# Shaping a minibinder for an XRE family regulator

The target is an XRE family transcriptional regulator from the Terrabacteria group, or possibly one domain of it. Its site is largely helical: a hydrophobic patch beside the start of a helix, bordered by charged side chains and the target's N-terminal helix. Every structure and outcome here is a computed prediction, with nothing measured in a laboratory.

Target sequence: MAGKPQAEKAVERFPELGCFAVAVRRIVYEKGMTLDNAIKKSGISKSAWFAGMAGSGGKPSRLPSLASFFAIADGLGITPEELIAAMRKEAEVREKSNGERAENDE

Starting minibinder, 71 residues: MSEERTFTRREIREMAEILVDLLGPMYEAIKEILEEKLDKRDDDEEAEYTVEEVDELWQEAFDEYLELEEQ

The predicted pose of the binder on its target:
């Protein structure tokens, strides 16, 4: 069983899982960090950072991966709880924006 | 030697337990599948795994969970 279709199924069920990369980038911006600084602080390589956010082996994924999730939270200087909350907030913002865009199209 | 982080088998359990607490009991099933895979590789609590190894096994466990849920 390849992982790509399963990742899509997971995001359909839990839309906040599709907001991991956006949440990470927003936190970097809000804290006034650069992405390179966050990666250095995480203690993992740049390659590992992006692989963890996208899944492994060139399979695109927006799911948090277990080890990368914790390393990335360290790099951001936040707790796992705060990172999950940021993901949930991004999902709410995306839902509101979709609703506003649908109204505008009418 | 400024190489990649590793996590011990014990640390992986602790991290997975935190995710279960934060994301809900559905992740308990995923955690159990992950731990079964780790135990098949090595039953040593101090065995070390790279970030890539942990995350690959985590994705496999997630995929297996989703398959079970469909049936």
């Amino acid at each position: 069983m390849a992982g790509k279709p399963q990742a899509e199924k997971a995001v359909e069920r839990f839309p906040e899982l599709g907001c991991f990369a956006v949440a990470v980038r927003r936190i970097v911006y809000e804290k006034g960090m650069t992405l390179d600084n966050a990666i250095k602080k995480s203690g993992i390589s740049k390659s590992a950072w992006f692989a963890g956010m996208a899944g492994s082996g060139g399979k695109p994924s927006r799911l948090p991966s277990l080890a990368s999730f914790f390393a990335i939270a360290d790099g951001l200087g936040i707790t796992p709880e705060e990172l999950i909350a940021a993901m949930r907030k991004e999902a709410e913002v995306r839902e509101k924006s979709n609703g506003e865009r649908a109204e505008n199209d009418e | 030697m400024s190489e990649e982080r590793t996590f011990t088998r014990r640390e992986i359990r602790e991290m997975a337990e935190i995710l279960v607490d934060l994301l809900g009991p559905m992740y308990e099933a995923i955690k159990e599948i992950l731990e079964e895979k780790l135990d098949k590789r090595d039953d040593d609590e101090e065995a070390e795994y790279t970030v890539e190894e942990v995350d690959e096994l985590w994705q496999e466990a997630f995929d297996e969970y989703l398959e079970l849920e469909e049936q």

Binder helix 1 lies on target L66, F69 and F70, while helix 3 runs from target I44 past S65 to the N-terminal helix. Each mutant is made from, and compared with, the incumbent, the best design so far. Mutations carry forward only when their mutant becomes the incumbent.

## The hydrophobic patch and its borders

Q: Is I18K+L19Y a neutral change as far as binding goes?

A: Yes, it is predicted to be neutral. Binder K18 still touches target F70 and adds a salt bridge to target E81, while Y19 covers the same patch as leucine did. An extra salt bridge need not bring a gain.

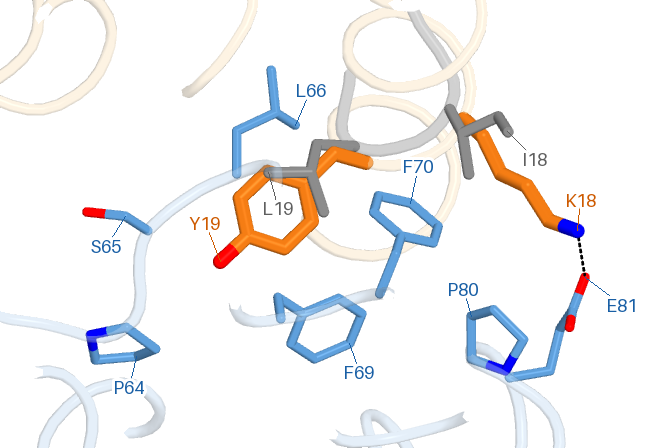
L19Y and I18K near target L66, F69, F70 and E81, with old side chains gray, new ones orange and target residues blue. In every panel, a dashed line is a polar contact in that particular model; the text counts only contacts that most of the models share.

Q: Is L34V+V51L a stronger binder?

A: No, it is expected to bind about as well. Binder L51 keeps valine's contacts with target I44 and A67, though not S68. Binder position 34 gives up only a marginal contact with target L66.

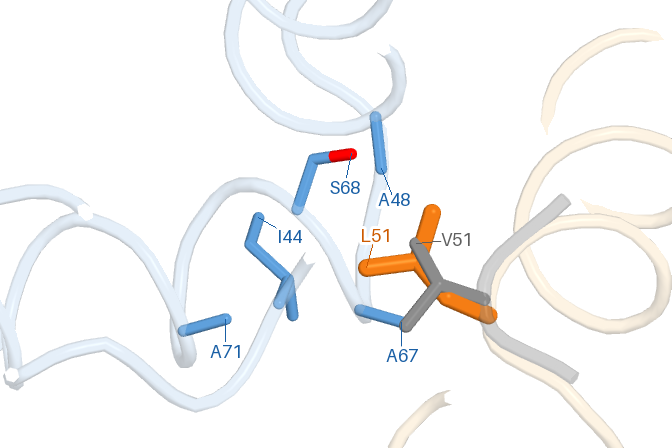
V51L beside target I44, A67 and S68.

Q: What verdict would you give L23M+Q59D for binding the target?

A: Favourable; predicted binding goes up, and this becomes the incumbent. Binder M23 keeps leucine's contact with target I84 and also reaches F14 and E16. Where binder Q59 only grazed the surface, D59 forms a salt bridge with target R62 and a hydrogen bond to S65. Methionine's reach, aspartate's charge or both may help.

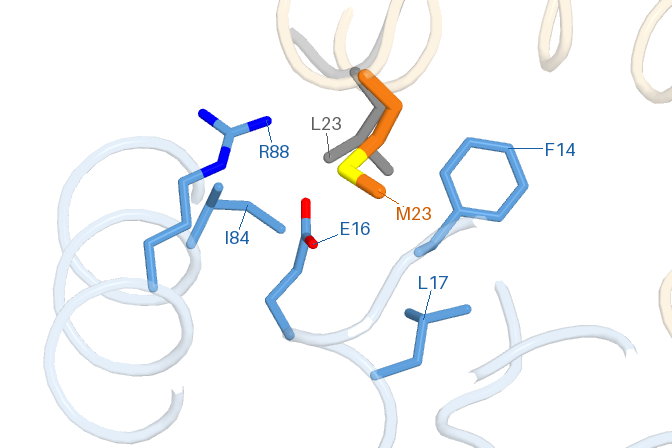
L23M among target F14, E16 and I84.

## The binder's N-terminal loop and the centre of the site

Q: Is binding enhanced by R5T+I12Y?

A: No, predicted binding is greatly diminished. Binder R5 had a salt bridge to target D74 and a hydrogen bond to the S42 backbone; short, uncharged T5 bonds only to the backbone of target G43. Binder Y12 settles against target A67, which binder F7 no longer touches. Both the lost charge pair and crowding by tyrosine are plausible causes.

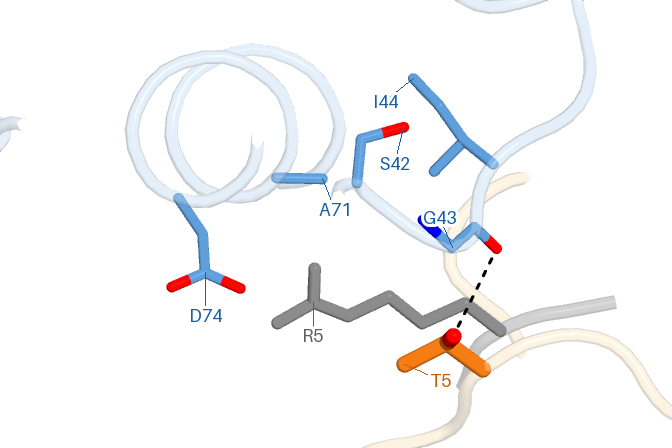
R5T near target S42, G43 and D74.

Q: How would M15R+F62Y change the binder's engagement with the target?

A: It weakens the modelled engagement. Binder R15 keeps target F70 but loses L66, and brings charge to a hydrophobic surface. Binder Y62 leaves target A10, F14 and L17 for Q6 and L63, hydrogen-bonding to the Q6 backbone. Binder D55 also loses its bond to the target L66 backbone.

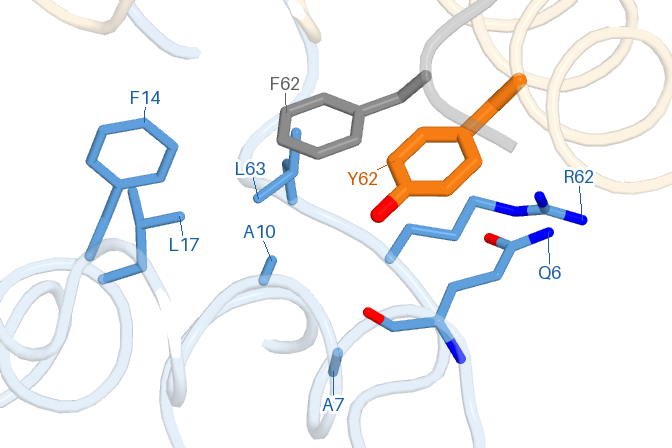
F62Y among target Q6, A10, F14, L17 and L63.

Q: Is M15K+D55L neutral for binding?

A: No, it is predicted to be severely detrimental, and no reliable bound arrangement emerges. In the incumbent, D55 hydrogen-bonds to the backbone of target L66, A67 and S68. Aspartate suits the exposed amides at the start of a helix, which leucine cannot satisfy. Replacing binder M15 with a charged residue beside target L66 and F70 may add to the damage.

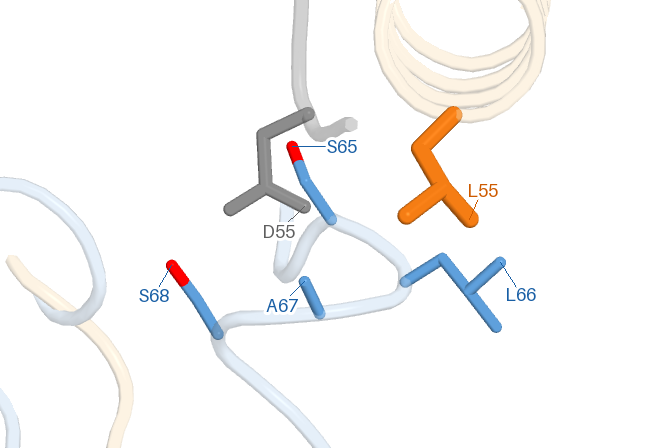
D55L laid onto the earlier design's pose, beside target S65, L66, A67 and S68.

Q: Is M1S+E3G a stronger binder?

A: Yes, it is predicted to be stronger and becomes the incumbent. Neither loop position touches the target consistently, before or after, so the contacts do not explain the gain.

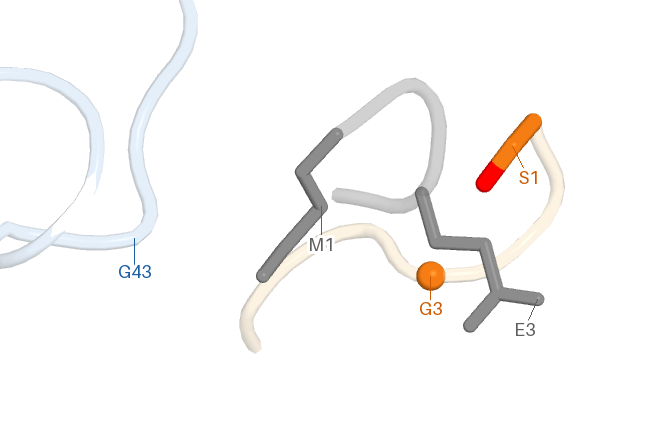
E3G and M1S shown with target G43.

## Along binder helix 3

Q: What verdict would you give M23Q+L66I?

A: Very unfavourable; computed binding falls sharply. Binder M23 rested on target F14, E16 and I84, which polar Q23 merely brushes, and binder Y27 loses F14 too. Binder position 66 shifts from target A10 to Q6 and K9. Lost hydrophobic packing is a likely cause, though neither mutation is tested alone.

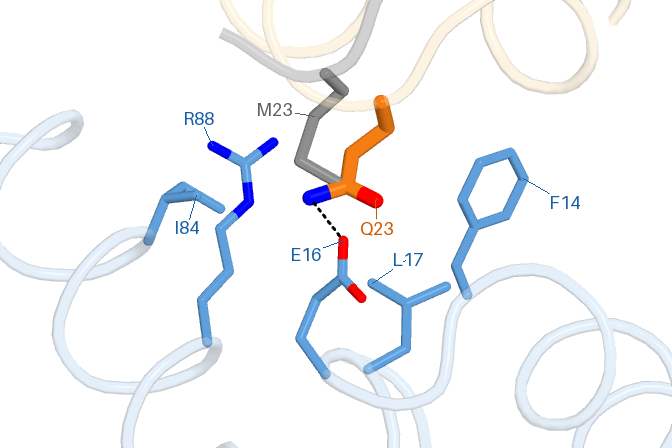
M23Q near target F14, E16 and I84.

Q: Does M26F+V51W enhance binding?

A: No, predicted binding is diminished. Binder F26 keeps target F14 and adds A10, which binder F62 loses. Binder W51 stays on target I44 but trades A67 for A48. Since leucine was tolerated here, tryptophan may be too bulky, although F26 could share the blame.

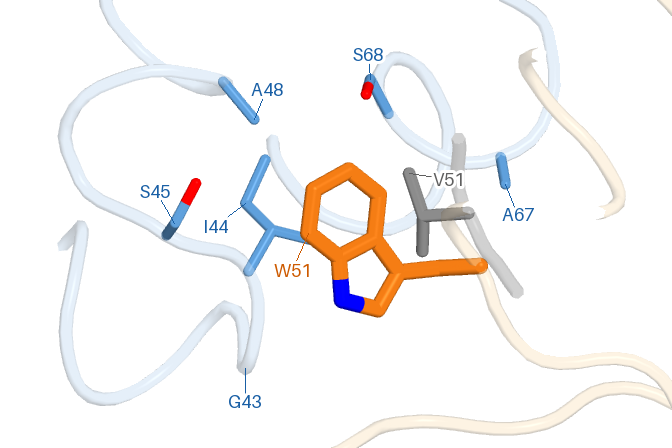
V51W beside target I44, A48 and A67.

Q: How would D63L+L66Q change engagement with the target?

A: It leaves predicted engagement about the same. Binder position 63 moves from target Q6 to G3, K4 and P5. Binder position 66 exchanges target A10 for P5 and Q6, with a hydrogen bond to the Q6 backbone. These new contacts near the target's N-terminus bring no evident net benefit.

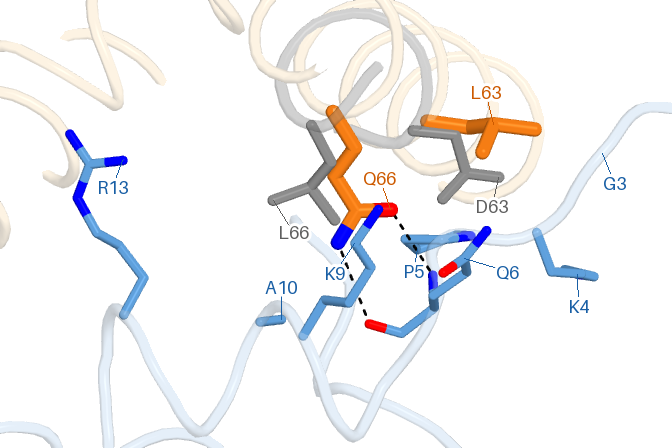
L66Q and D63L near target K4, P5, Q6 and A10.

Q: Is I12H+D59T a neutral change?

A: No, it is computed to be highly detrimental, and the binder cannot be placed with confidence. In the incumbent, D59 hydrogen-bonds to target S65, while I12 only skims target L66. Losing the aspartate may matter, but both mutants altering I12 fare very poorly, so that isoleucine may support the binder's own fold.

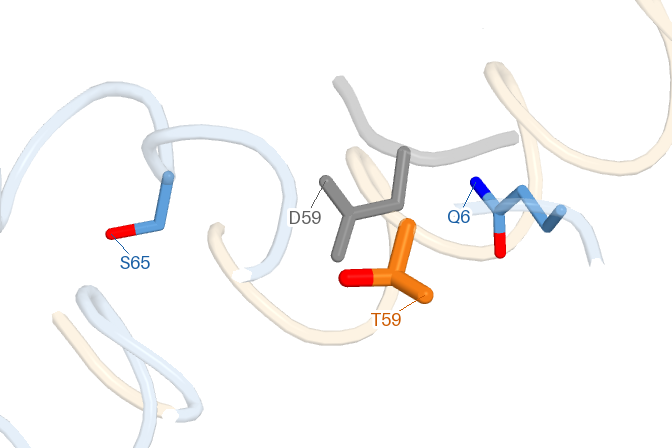
D59T shown with target Q6 and S65.

## From the patch to the target's N-terminal helix

Q: Does L19I+L34V bind more strongly?

A: No, it is predicted to be weaker. Binder I19 retains target F69 and F70 but loses L66, and binder M23 slips off target F14. L34V, at the fringe, appeared earlier in a neutral mutant, so suspicion falls on L19I. Isoleucine branches close to the backbone and may fit less well than leucine or tyrosine.

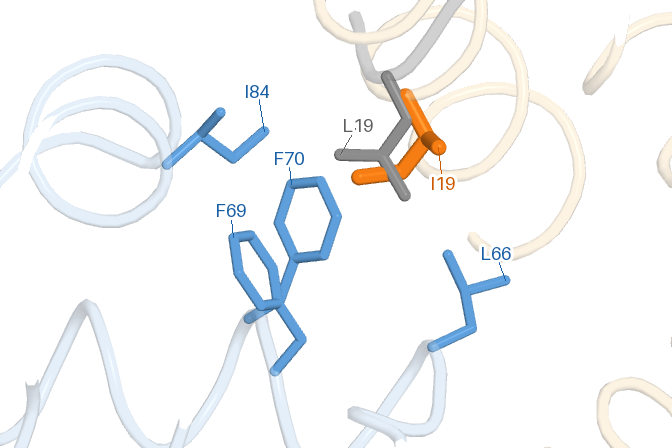
L19I against target L66, F69 and F70.

Q: What is the verdict on L66D+E70Q?

A: Unfavourable; expected binding goes down. Binder D66 gives up leucine's contact with target A10, and binder Q70 loses glutamate's salt bridge to target K9. The bridge from binder E69 to target R13 also disappears, suggesting that this end of helix 3 loosens.

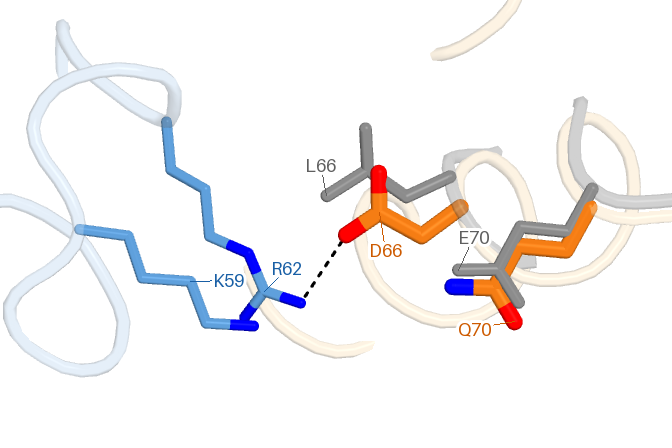
L66D and E70Q with target K59 and R62, the old binder laid onto the new pose.

Q: Is binding enhanced by Y27W+F62M?

A: No, modelled binding is diminished. Binder W27 keeps target F14 and adds L17, but M62 makes no lasting contact where phenylalanine met target A10 and F14. Binder M23 also loses F14. A flexible chain may fill this space less well than a flat, nonpolar ring.

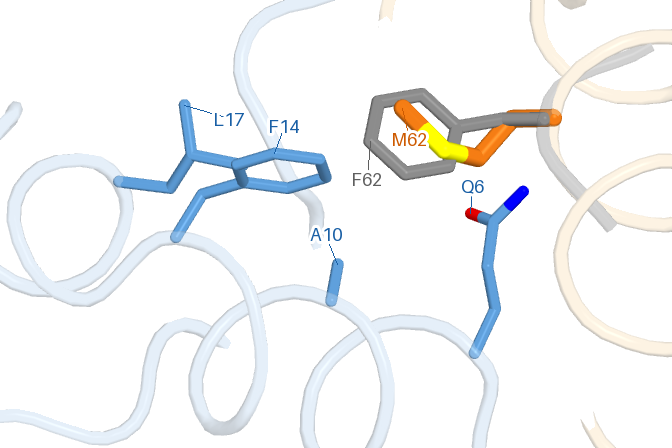
F62M near target A10, F14 and L17.

Q: How would A29L+V54I alter engagement?

A: It strengthens predicted engagement, giving a new incumbent. Binder position 29 stays off the target, and I54 keeps target A67 while losing valine's contact with target L66. The contacts offer no explanation; better packing within the binder is one possibility.

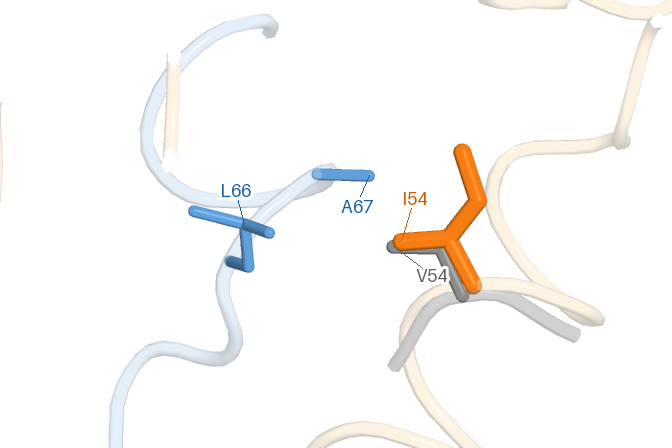
V54I beside target L66 and A67.

## Around target F14 and I84

Q: Is Y65F+L66F neutral as far as binding goes?

A: Yes, the prediction is neutral. Binder position 65 has no stable target contact with either ring. Binder F66 keeps target K9 and A10 and swaps Q6 for F14, apparently an even trade.

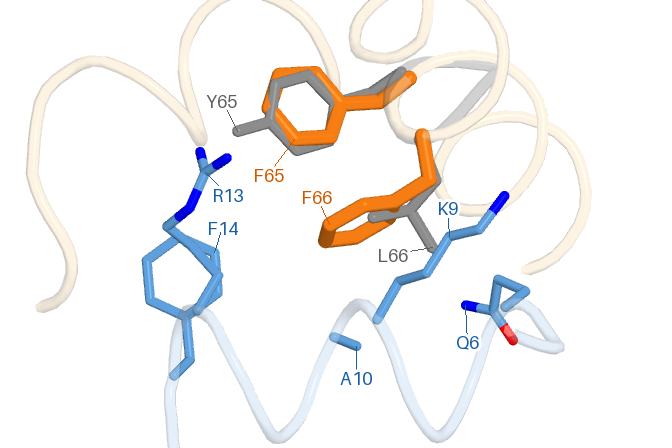
L66F and Y65F near target K9, A10 and F14.

Q: Is M26E+Y65F a stronger binder?

A: Yes, it is computed to be stronger and takes over as incumbent. Binder E26 preserves methionine's contact with target F14 and adds a salt bridge to R13, while binder F65 now reaches F14. Y65F brought no gain alongside L66F, which points toward the new charge pair, but the ring's new contact may also contribute.

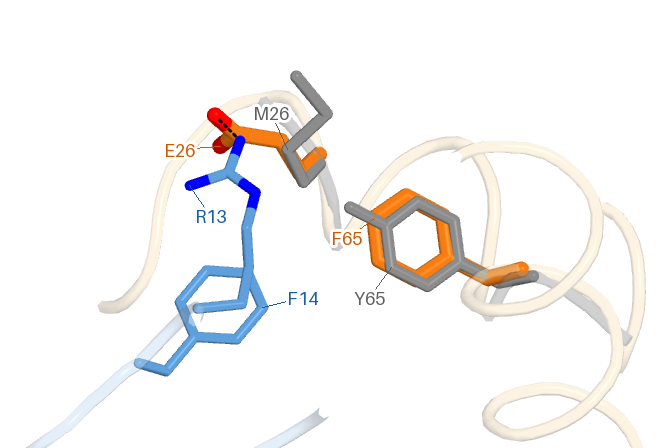
M26E and Y65F beside target R13 and F14.

Q: What verdict would you give L22F+D59S?

A: Unfavourable; predicted binding drops. Binder F22 keeps target E81, I84 and the backbone hydrogen bond to R88, but loses P80. Binder S59 bonds to target Q6, abandoning aspartate's links to R62 and S65. Either loss could account for the decline.

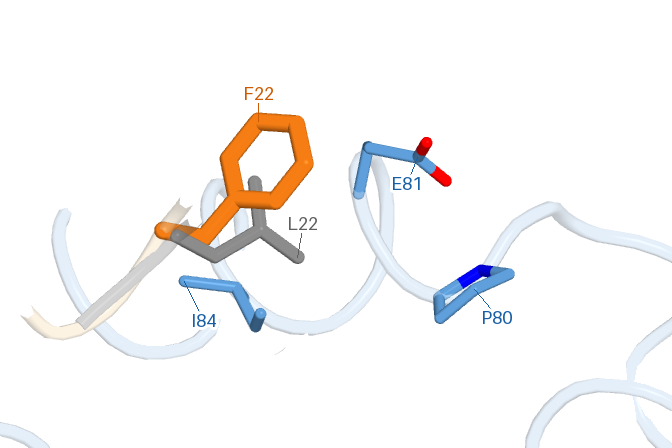
L22F near target P80, E81 and I84.

## The whole interface

The best design is the incumbent produced by M26E+Y65F. Relative to the start it carries M1S+E3G+L23M+M26E+A29L+V54I+Q59D+Y65F, and it is predicted to bind far better, with a confidently modelled interface.

Final sequence: SSGERTFTRREIREMAEILVDLMGPEYELIKEILEEKLDKRDDDEEAEYTVEEIDELWDEAFDEFLELEEQ

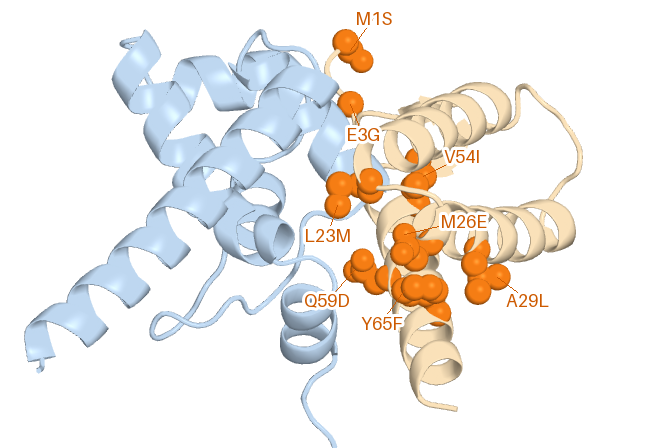
The final complex, with the target pale blue, the binder pale orange and side chains that differ from the start as orange spheres.

Because mutations come in pairs, the preferences of single positions are inferences. The predictions favour nonpolar binder side chains over the target's hydrophobic surface: M15 and L19 on target L66 and F70, L22 and M23 on target I84, and M23, Y27, F62 and F65 around target F14. Medium-sized aliphatic residues at binder positions 51 and 54 suit target A67. Binder W58 also covers target L66, but is never varied.

They also favour well-placed charges: binder D55 at the helix start spanning target L66 to S68, D59 by target R62 and S65, R5 opposite target D74, E26 and E69 at target R13, and E70 at target K9.

The predictions argue against positive charge at binder position 15, isoleucine at 19, glutamine at 23 and tryptophan at 51, and against replacing the binder's I12, F62 or those well-placed charges.